Mutations in an antibody Fv designed against a winged helix-turn-helix regulator

The starting design was an antibody Fv that lay across the strands and neighbouring helices of its target, a winged helix-turn-helix transcriptional regulator from Campylobacterales. All structures and binding effects were computed, not measured. Residues are numbered sequentially along each chain.

Target: MSEKLIRSCCEKGSVLDEVLASLPSYEQVNELAMILQALSDPTRLKIVLALQRYEMCVGEIANMLKASPSNTSHQLKILRMAKIVTYKKEAQMYFYRLASQKVKTLISDLIRMNNGK

Starting design: VH: QVQLVQSGAEVKKPGSSVKVSCKASGGDISDLALSWVRQAPGQGLEWMGGIDPIRGTKNYAQKFQGRVTITADESTSTAYMELSSLRSEDTAVYYCARMHLWHDDEDIITSMELSIWGQGTTVTVSS VL: QSALTQPASVSASPGQSITISCTGTSSNLGEDTDVSWYQQHPGKAPKLLIFDVNRRASGVSHRFSGSKSGNTASLTISGLQAEDEADYYCSSYTPSRGLVFGTGTKVTVL

Predicted starting complex, target first:
């Protein structure tokens, strides 16, 4: 009597084949995961939000975070390794900005999602 | 604000060399990366190369490699561009400009913009 | 070397908006490639307008804006004014070619 109204999810030529054909490469998925890891920290996210509108030197970022310059540089290195920020050096000072338009768009989308879904 | 003041116009014969100066004021040239850009009459902008004294590096556009030499003298706060083996097609206005170099985590340059420009130096190559 | 392609000229009446395109390839104006824009009045040095695709340089009017989609960057001038009559150049950087400028666009205010 428990007639099988449930369709088998293992039928071939179905959604699974389309999913497998459309997935990003393993390498691409790992790169996305590294970006998300770098952004999951509140301190690093605060840095990225500030850099969305300004390029800032390490001293300015440290003041914003109320943290040491060395701690701030460490946070910035994590963001650099995830390719979220780039830097320039001028007169013994390091300045940072967001690395690309893709990063800027990602952060804008996160802000929109948080503010008024 | 930094200002860049260039040397005056020059008239040169084919086969000779020209050395154009770019003096920084309101700042120290040892703290500035600089580019050289030229513009032939009625033509667009062409990047020649640059110097970054902070990193101790120089970069030249492939077209000018071997003919252009870019240097800086910290004691006078002046950069120089020397172009050798001049031809008539080297007739142009030559600009220096403050260069901003953005680097990734591997110290590869990913972006460059030119913020402050000198007034330009007209170089005419004719016989 | 290989320049970024811009229209040779664009014209419009005062108060109108114009858009100047700058088109490259995936190798010199790819999805992640930064773009700058320069304004040059006759007989004058170029002036930086836009960098980092869409950021205005200090002192530049909010009438100027930049954007990029695919291999094409755009400079938009809203509320066109007589002093906007000039040549406009885009630029991009690649490690293999260095800094490359666009072919230039003459803007005429009618």
């Amino acid at each position: 009597m428990s007639e099988k109204l449930i369709r088998s999810c293992c039928e071939k030529g179905s959604v699974l084949d389309e999913v497998l054909a459309s997935l990003p490469s393993y390498e691409q998925v790992n790169e996305l995961a590294m970006i998300l890891q770098a952004l999951s920290d509140p301190t690093r996210l605060k840095i990225v939000l500030a850099l969305q509108r300004y390029e800032m030197c390490v001293g300015e970022i440290a003041n914003m975070l109320k943290a040491s310059p060395s701690n701030t540089s460490h946070q910035l290195k994590i963001l650099r390794m995830a390719k979220i920020v780039t830097y320039k050096k001028e007169a013994q000072m390091y300045f940072y900005r967001l690395a690309s338009q893709k990063v800027k768009t990602l952060i804008s989308d996160l802000i929109r999602m948080n503010n008024g879904k | 604000q930094v200002q860049l003041v260039q040397s005056g116009a020059e008239v040169k014969k084919p086969g000779s060399s020209v050395k154009v100066s770019c003096k920084a004021s309101g700042g120290d040239i040892s703290d500035l990366a600089l580019s050289w850009v030229r513009q032939a009459p009625g033509q667009g902008l062409e990047w020649m190369g640059g110097i970054d004294p902070i990193r101790g590096t120089k970069n030249y556009a492939q077209k000018f490699q071997g003919r252009v030499t870019i240097t800086a003298d910290e004691s006078t706060s002046t950069a120089y561009m020397e172009l050798s083996s001049l031809r008539s097609e080297d007739t142009a206005v030559y600009y220096c400009a403050r260069m901003h170099l953005w680097h990734d985590d591997e110290d590869i340059i990913t972006s460059m913009e030119l913020s402050i420009w000198g007034q330009g130096t007209t170089v005419t190559v004719s016989s | 070397q290989s320049a970024l392609t811009q229209p040779a000229s664009v014209s419009a009446s005062p108060g109108q908006s114009i858009t100047i395109s700058c088109t490259g390839t995936s190798s010199n104006l790819g999805e992640d490639t930064d773009v700058s824009w320069y304004q040059q009045h006759p007989g004058k040095a170029p002036k930086l307008l836009i960098f980092d695709v869409n950021r205005r340089a200090s002192g530049v009017s909010h009438r100027f804006s930049g954007s990029k989609s695919g291999n094409t960057a755009s400079l938009t001038i809203s509320g066109l004014q007589a002093e906007d009559e000039a040549d406009y150049y885009c630029s991009s950087y690649t490690p293999s070619r260095g800094l490359v400028f666009g072919t230039g666009t003459k803007v005429t205010v009618l």

At the centre, heavy Trp102 in CDR-H3 rested against the target's strands, and heavy His103 paired its backbone with that of target Tyr87. Heavy CDR-H2 met target Tyr87, Lys89 and Glu90, while acidic light-chain residues formed salt bridges with target Arg97, Lys102 and Lys104.

Heavy S111P + light V53Y replaced a serine hydrogen-bonded to target Arg97 and a valine that grazed target Gln101. Were the pair adopted, the target was predicted to be held far more weakly than by the starting design. No reliable binding pose emerged, so contacts could not explain the loss, although proline lacks serine's hydroxyl and might distort CDR-H3.

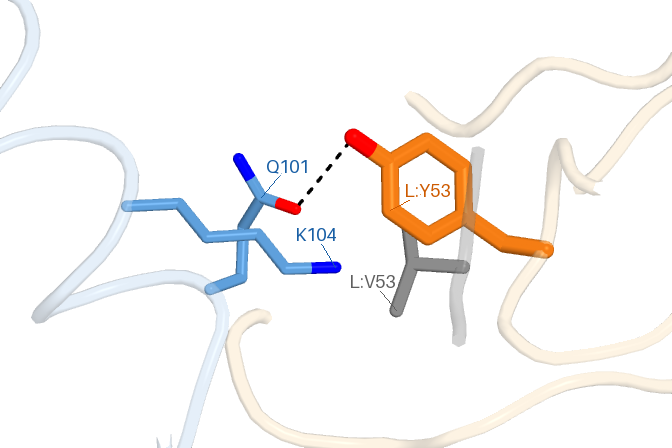
Light V53Y, with the old side chain in gray, the new one in orange, and target Gln101 and Lys104 in blue. The close-ups each come from a single predicted structure, whose polar contacts are dashed; the description keeps to bonds found in a majority of the models.

Heavy D105T altered a CDR-H3 aspartate that lay against target Arg80 and Met81 and formed a salt bridge with Lys83. The mutant showed reduced predicted binding. Threonine kept the packing but lost the bridge, suggesting that this basic patch favoured a negative charge.

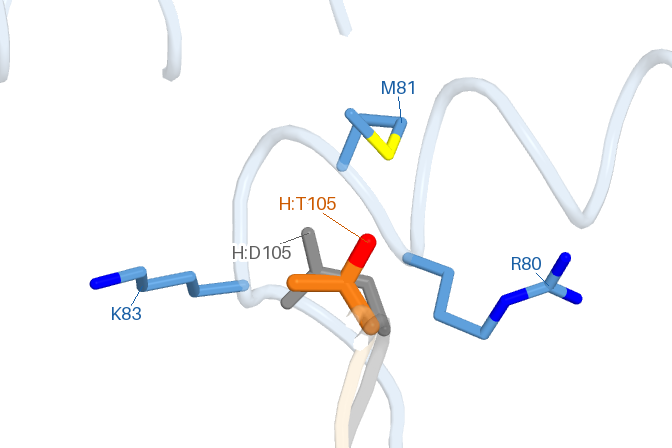
Heavy D105T with target Arg80, Met81 and Lys83.

Heavy R98Q + light R55N replaced two arginines, the first bridged to target Glu90, the second hydrogen-bonded to the target backbone at Leu51 and Gln52, close to Lys104. Against the running best, the mutant was predicted to bind about equally and was not kept. Heavy Gln98 only brushed Glu90, light Asn55 hydrogen-bonded to Lys104, and light Glu31 lost its bridge to target Lys102. Reduced repulsion near Lys104 may have offset the losses.

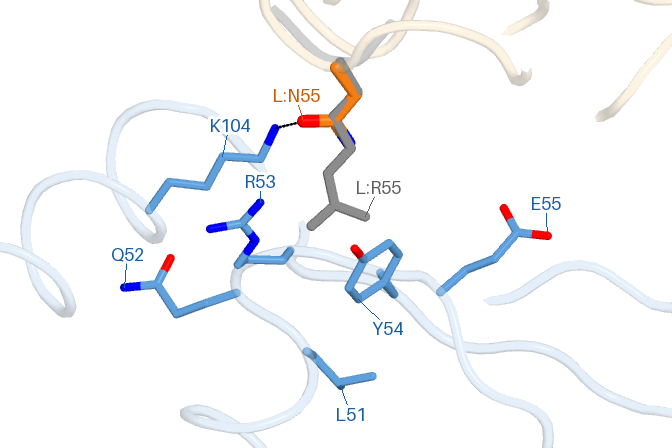
Light R55N with target Leu51, Gln52 and Lys104.

Heavy I54P + light R97S changed a CDR-H2 isoleucine touching target Lys89 and Glu90, and a CDR-L3 arginine with no lasting target contact. The pair made the Fv a better predicted binder and was carried forward. Heavy Pro54 lay against Lys89 and made a backbone hydrogen bond to it, heavy Asp31 gained a backbone pairing with target Ala91, and light Ser97 remained unengaged. Proline may have steadied its loop, outweighing a lost bridge from light Glu31 to target Lys102, but this mutant isolated neither mutation.

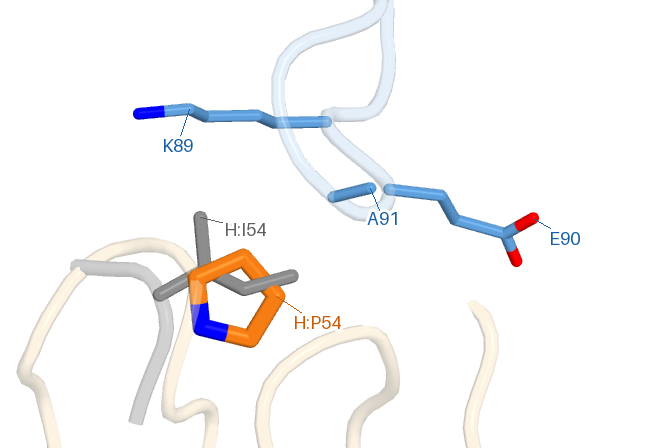
Heavy I54P with target Lys89, Glu90 and Ala91.

Heavy W102Y + light R55N replaced the tryptophan contacting target Glu55, Thr86 to Lys88 and Phe95 to Arg97, and an arginine that now only skimmed the target. The pair appeared highly detrimental to modelled binding. Tyrosine hydrogen-bonded to Glu55 but missed Thr86, Phe95 and Tyr96, while light Asn55 again bonded to target Lys104. Losing the broad indole ring was the likelier cause, though it was not tested alone.

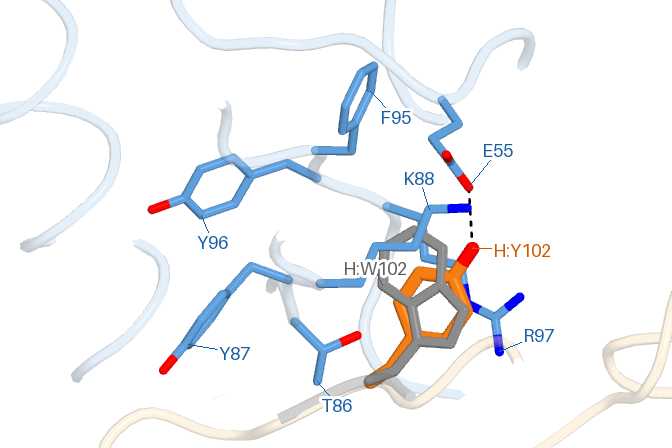
Heavy W102Y with target Glu55, Thr86 to Lys88 and Phe95 to Arg97.

Heavy R55M changed a CDR-H2 arginine that hydrogen-bonded to target Tyr87 and leaned on Lys89. Owing to this mutation, the modelled complex strengthened, and the mutant became the running best. Methionine packed against both residues, and heavy His103 gained a hydrogen bond to the Tyr87 backbone. A flexible, uncharged side chain probably suited the aromatic ring and nearby lysine better.

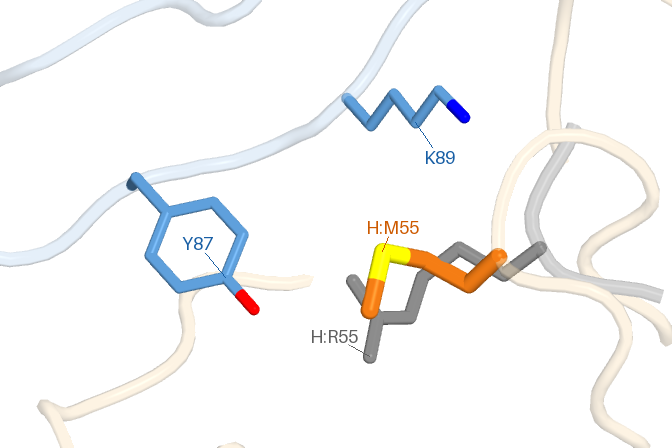
Heavy R55M with target Tyr87 and Lys89.

Heavy K58A + D105Y replaced a CDR-H2 lysine without a regular target partner and the aspartate bridged to target Lys83. With these adopted, the target was expected to be held more weakly. Alanine made no lasting contact, and tyrosine lay against target Arg80, Met81 and Lys83 without a salt bridge. As with threonine, the missing charge was a plausible cause.

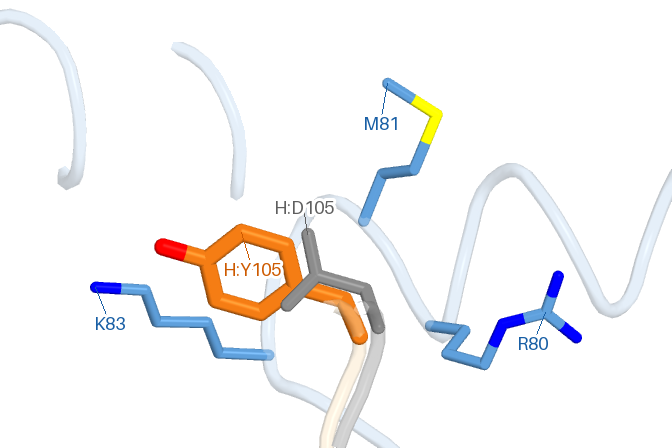
Heavy D105Y with target Arg80, Met81 and Lys83.

Heavy L101Y + S111T altered a CDR-H3 leucine that grazed target Tyr87 and Lys88, and the serine bonded to target Arg97. The mutant showed greatly reduced predicted binding. It could not be placed confidently on the target; added bulk at either position may have disturbed the loop.

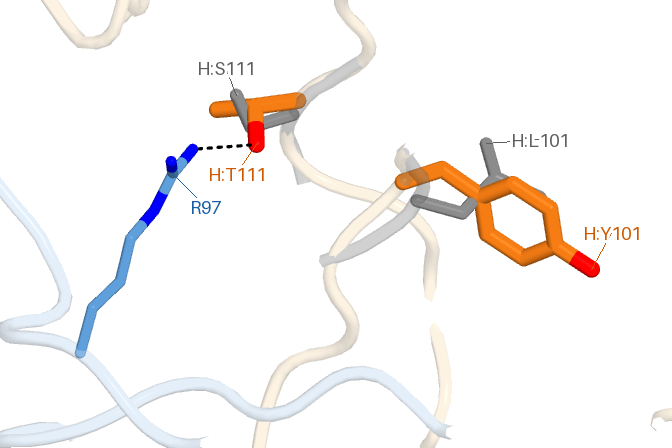
Heavy L101Y + S111T with target Arg97.

Heavy E106D shortened a CDR-H3 glutamate that had no persistent target contact. Compared with the running best, the mutant was predicted to bind more tightly and was kept. Heavy Asp106 was also unengaged, but neighbouring Asp105 exchanged its bridge to target Lys83 for bridges to Lys77 and Arg80. The benefit therefore seemed indirect, perhaps through a shift in the loop.

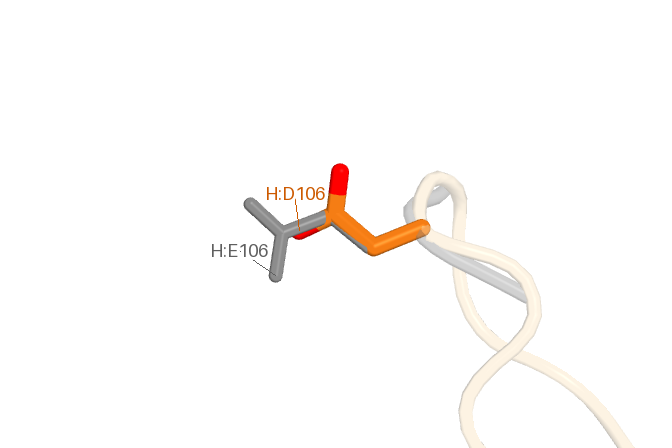
Heavy E106D, with no target residue close enough to be drawn.

Heavy P54I + L101I replaced the proline bonded to target Lys89 and the leucine at the fringe of target Tyr87 and Lys88. Relative to the running best, the pair made the Fv a poorer predicted binder. Heavy Ile101 stayed marginal, while Ile54 touched target Lys89 and Glu90 without the backbone bond. Heavy Asp31 and His103 also lost their acquired hydrogen bonds, suggesting a less precise fit.

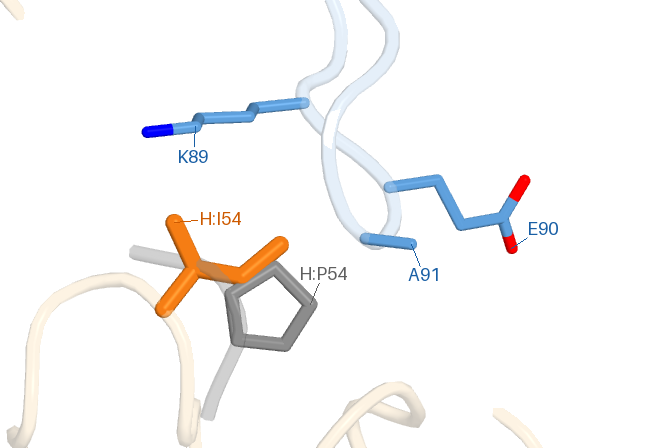
Heavy P54I with target Lys89, Glu90 and Ala91.

Light D52R reversed the charge of a CDR-L2 aspartate bridged to target Arg97 and Lys104. It appeared severely detrimental to computed binding. The arginine reached the backbone of target Leu98 but placed positive charge beside both former partners. Repulsion probably unsettled the wider interface, since heavy Asp31, Pro54 and His103 also lost hydrogen bonds.

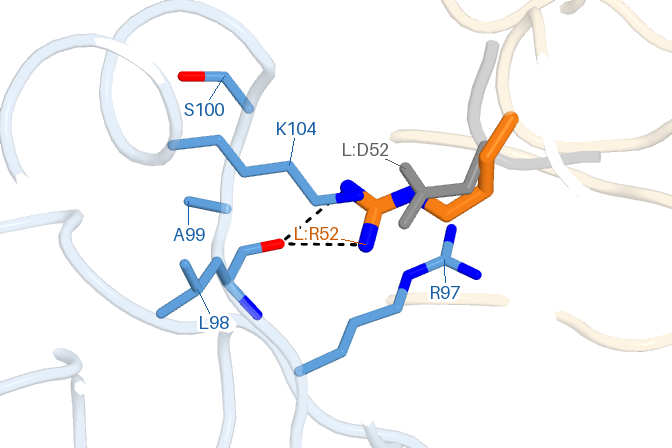
Light D52R with target Arg97, Leu98 and Lys104.

Heavy L101Q + light R55M changed peripheral residues, the leucine near target Tyr87 and Lys88 and the arginine near target Arg53 to Glu55 and Lys104. With both mutations, the modelled complex stayed about as stable as before, and the running best was retained. Glutamine remained peripheral, methionine settled against target Arg53, and light Asp32 lost its packing with target Ser100. These small changes may have cancelled out.

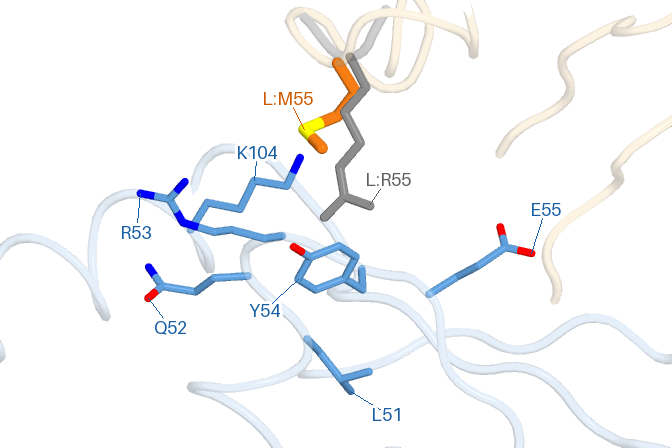
Light R55M with target Arg53, Tyr54, Glu55 and Lys104.

Heavy P54I alone replaced the proline that touched and hydrogen-bonded to target Lys89. Were it adopted, the target was predicted to be held more weakly. Isoleucine regained contact with target Glu90, but the same hydrogen bonds disappeared as with P54I + L101I, and heavy Met55 came away from target Tyr87. This isolated a contribution from proline, whose rigidity probably helped align the heavy-chain loops.

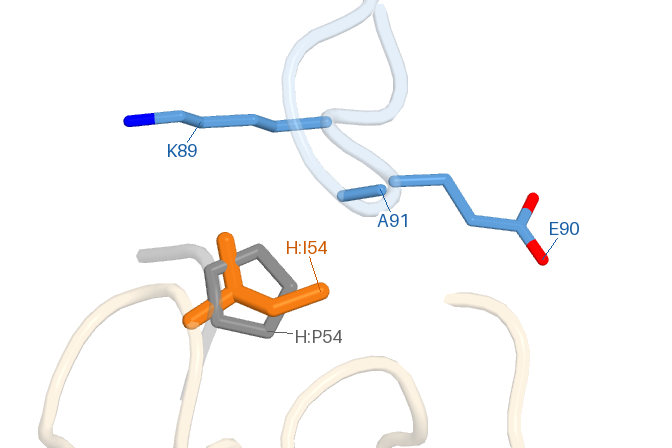
Heavy P54I beside target Lys89, Glu90 and Ala91.

Light D52E lengthened the aspartate that bridged target Arg97 and Lys104 and made a backbone hydrogen bond to the latter. The mutant showed essentially unchanged predicted binding and was not kept. Glutamate lost the hydrogen bond but preserved both bridges, suggesting that charge mattered more than length.

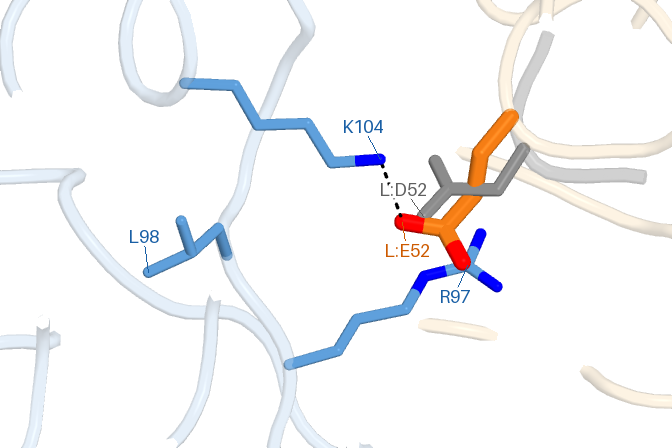
Light D52E with target Arg97, Leu98 and Lys104.

Heavy L101Y + light E31V replaced the leucine brushing target Tyr87 and Lys88 and a CDR-L1 glutamate that was again bridged to target Lys102. Against the running best, the mutant was predicted to bind far more weakly. Valine touched Lys102 without the bridge, and tyrosine hardly met the target. Earlier mutants had lost that bridge without a net penalty, whereas both carrying L101Y fared very poorly. The ring may thus have disturbed CDR-H3, although the contacts did not show how.

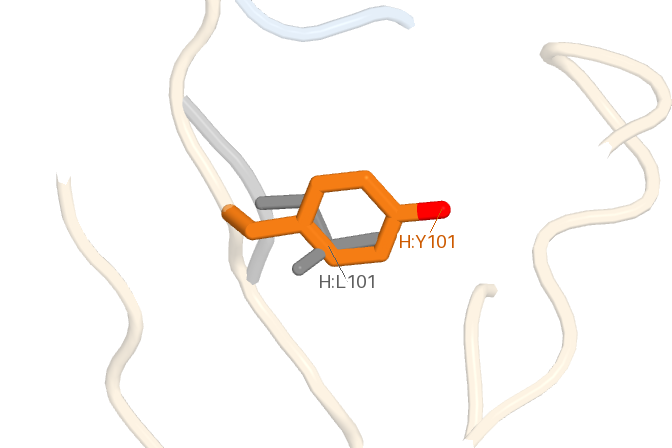
Heavy L101Y, with no target residue close enough to be drawn.

The best design overall carried heavy I54P + R55M + E106D and light R97S. It was predicted to bind far better than the starting design, with a confidently modelled interface.

Final design: VH: QVQLVQSGAEVKKPGSSVKVSCKASGGDISDLALSWVRQAPGQGLEWMGGIDPPMGTKNYAQKFQGRVTITADESTSTAYMELSSLRSEDTAVYYCARMHLWHDDDDIITSMELSIWGQGTTVTVSS VL: QSALTQPASVSASPGQSITISCTGTSSNLGEDTDVSWYQQHPGKAPKLLIFDVNRRASGVSHRFSGSKSGNTASLTISGLQAEDEADYYCSSYTPSSGLVFGTGTKVTVL

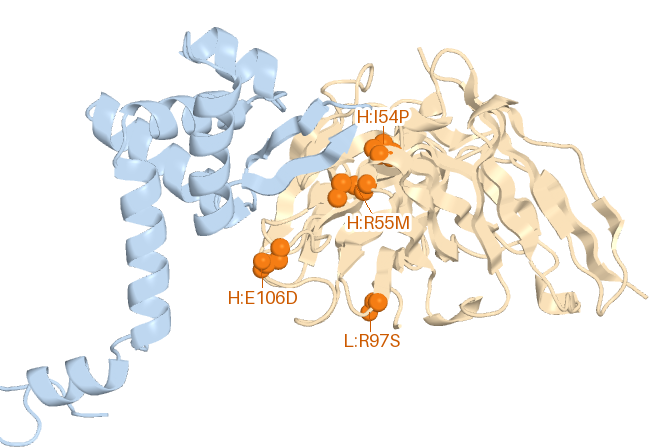
The final complex, with the target in pale blue, the binder in pale orange and the mutated side chains as orange spheres.

Against this target, the predictions favoured a broad aromatic centre flanked by acidic groups. Heavy Trp102 covered the strands and heavy His103 paired with their backbone, supported by a rigid proline at heavy 54 and an uncharged methionine at heavy 55. Negative charge was preferred at heavy 105, apparently helped by aspartate at heavy 106, and at light 52, where either acid served. Heavy Glu113 and light Glu31, Asp32 and Asp34 supplied further salt bridges to target Arg97 or Lys102, while light 55 seemed tolerant of change.

The predictions disfavoured positive charge at light 52, loss of the acid at heavy 105 and isoleucine at heavy 54. On the less certain evidence of paired mutations, they also argued against shrinking heavy Trp102, placing tyrosine at heavy 101 or replacing heavy Ser111.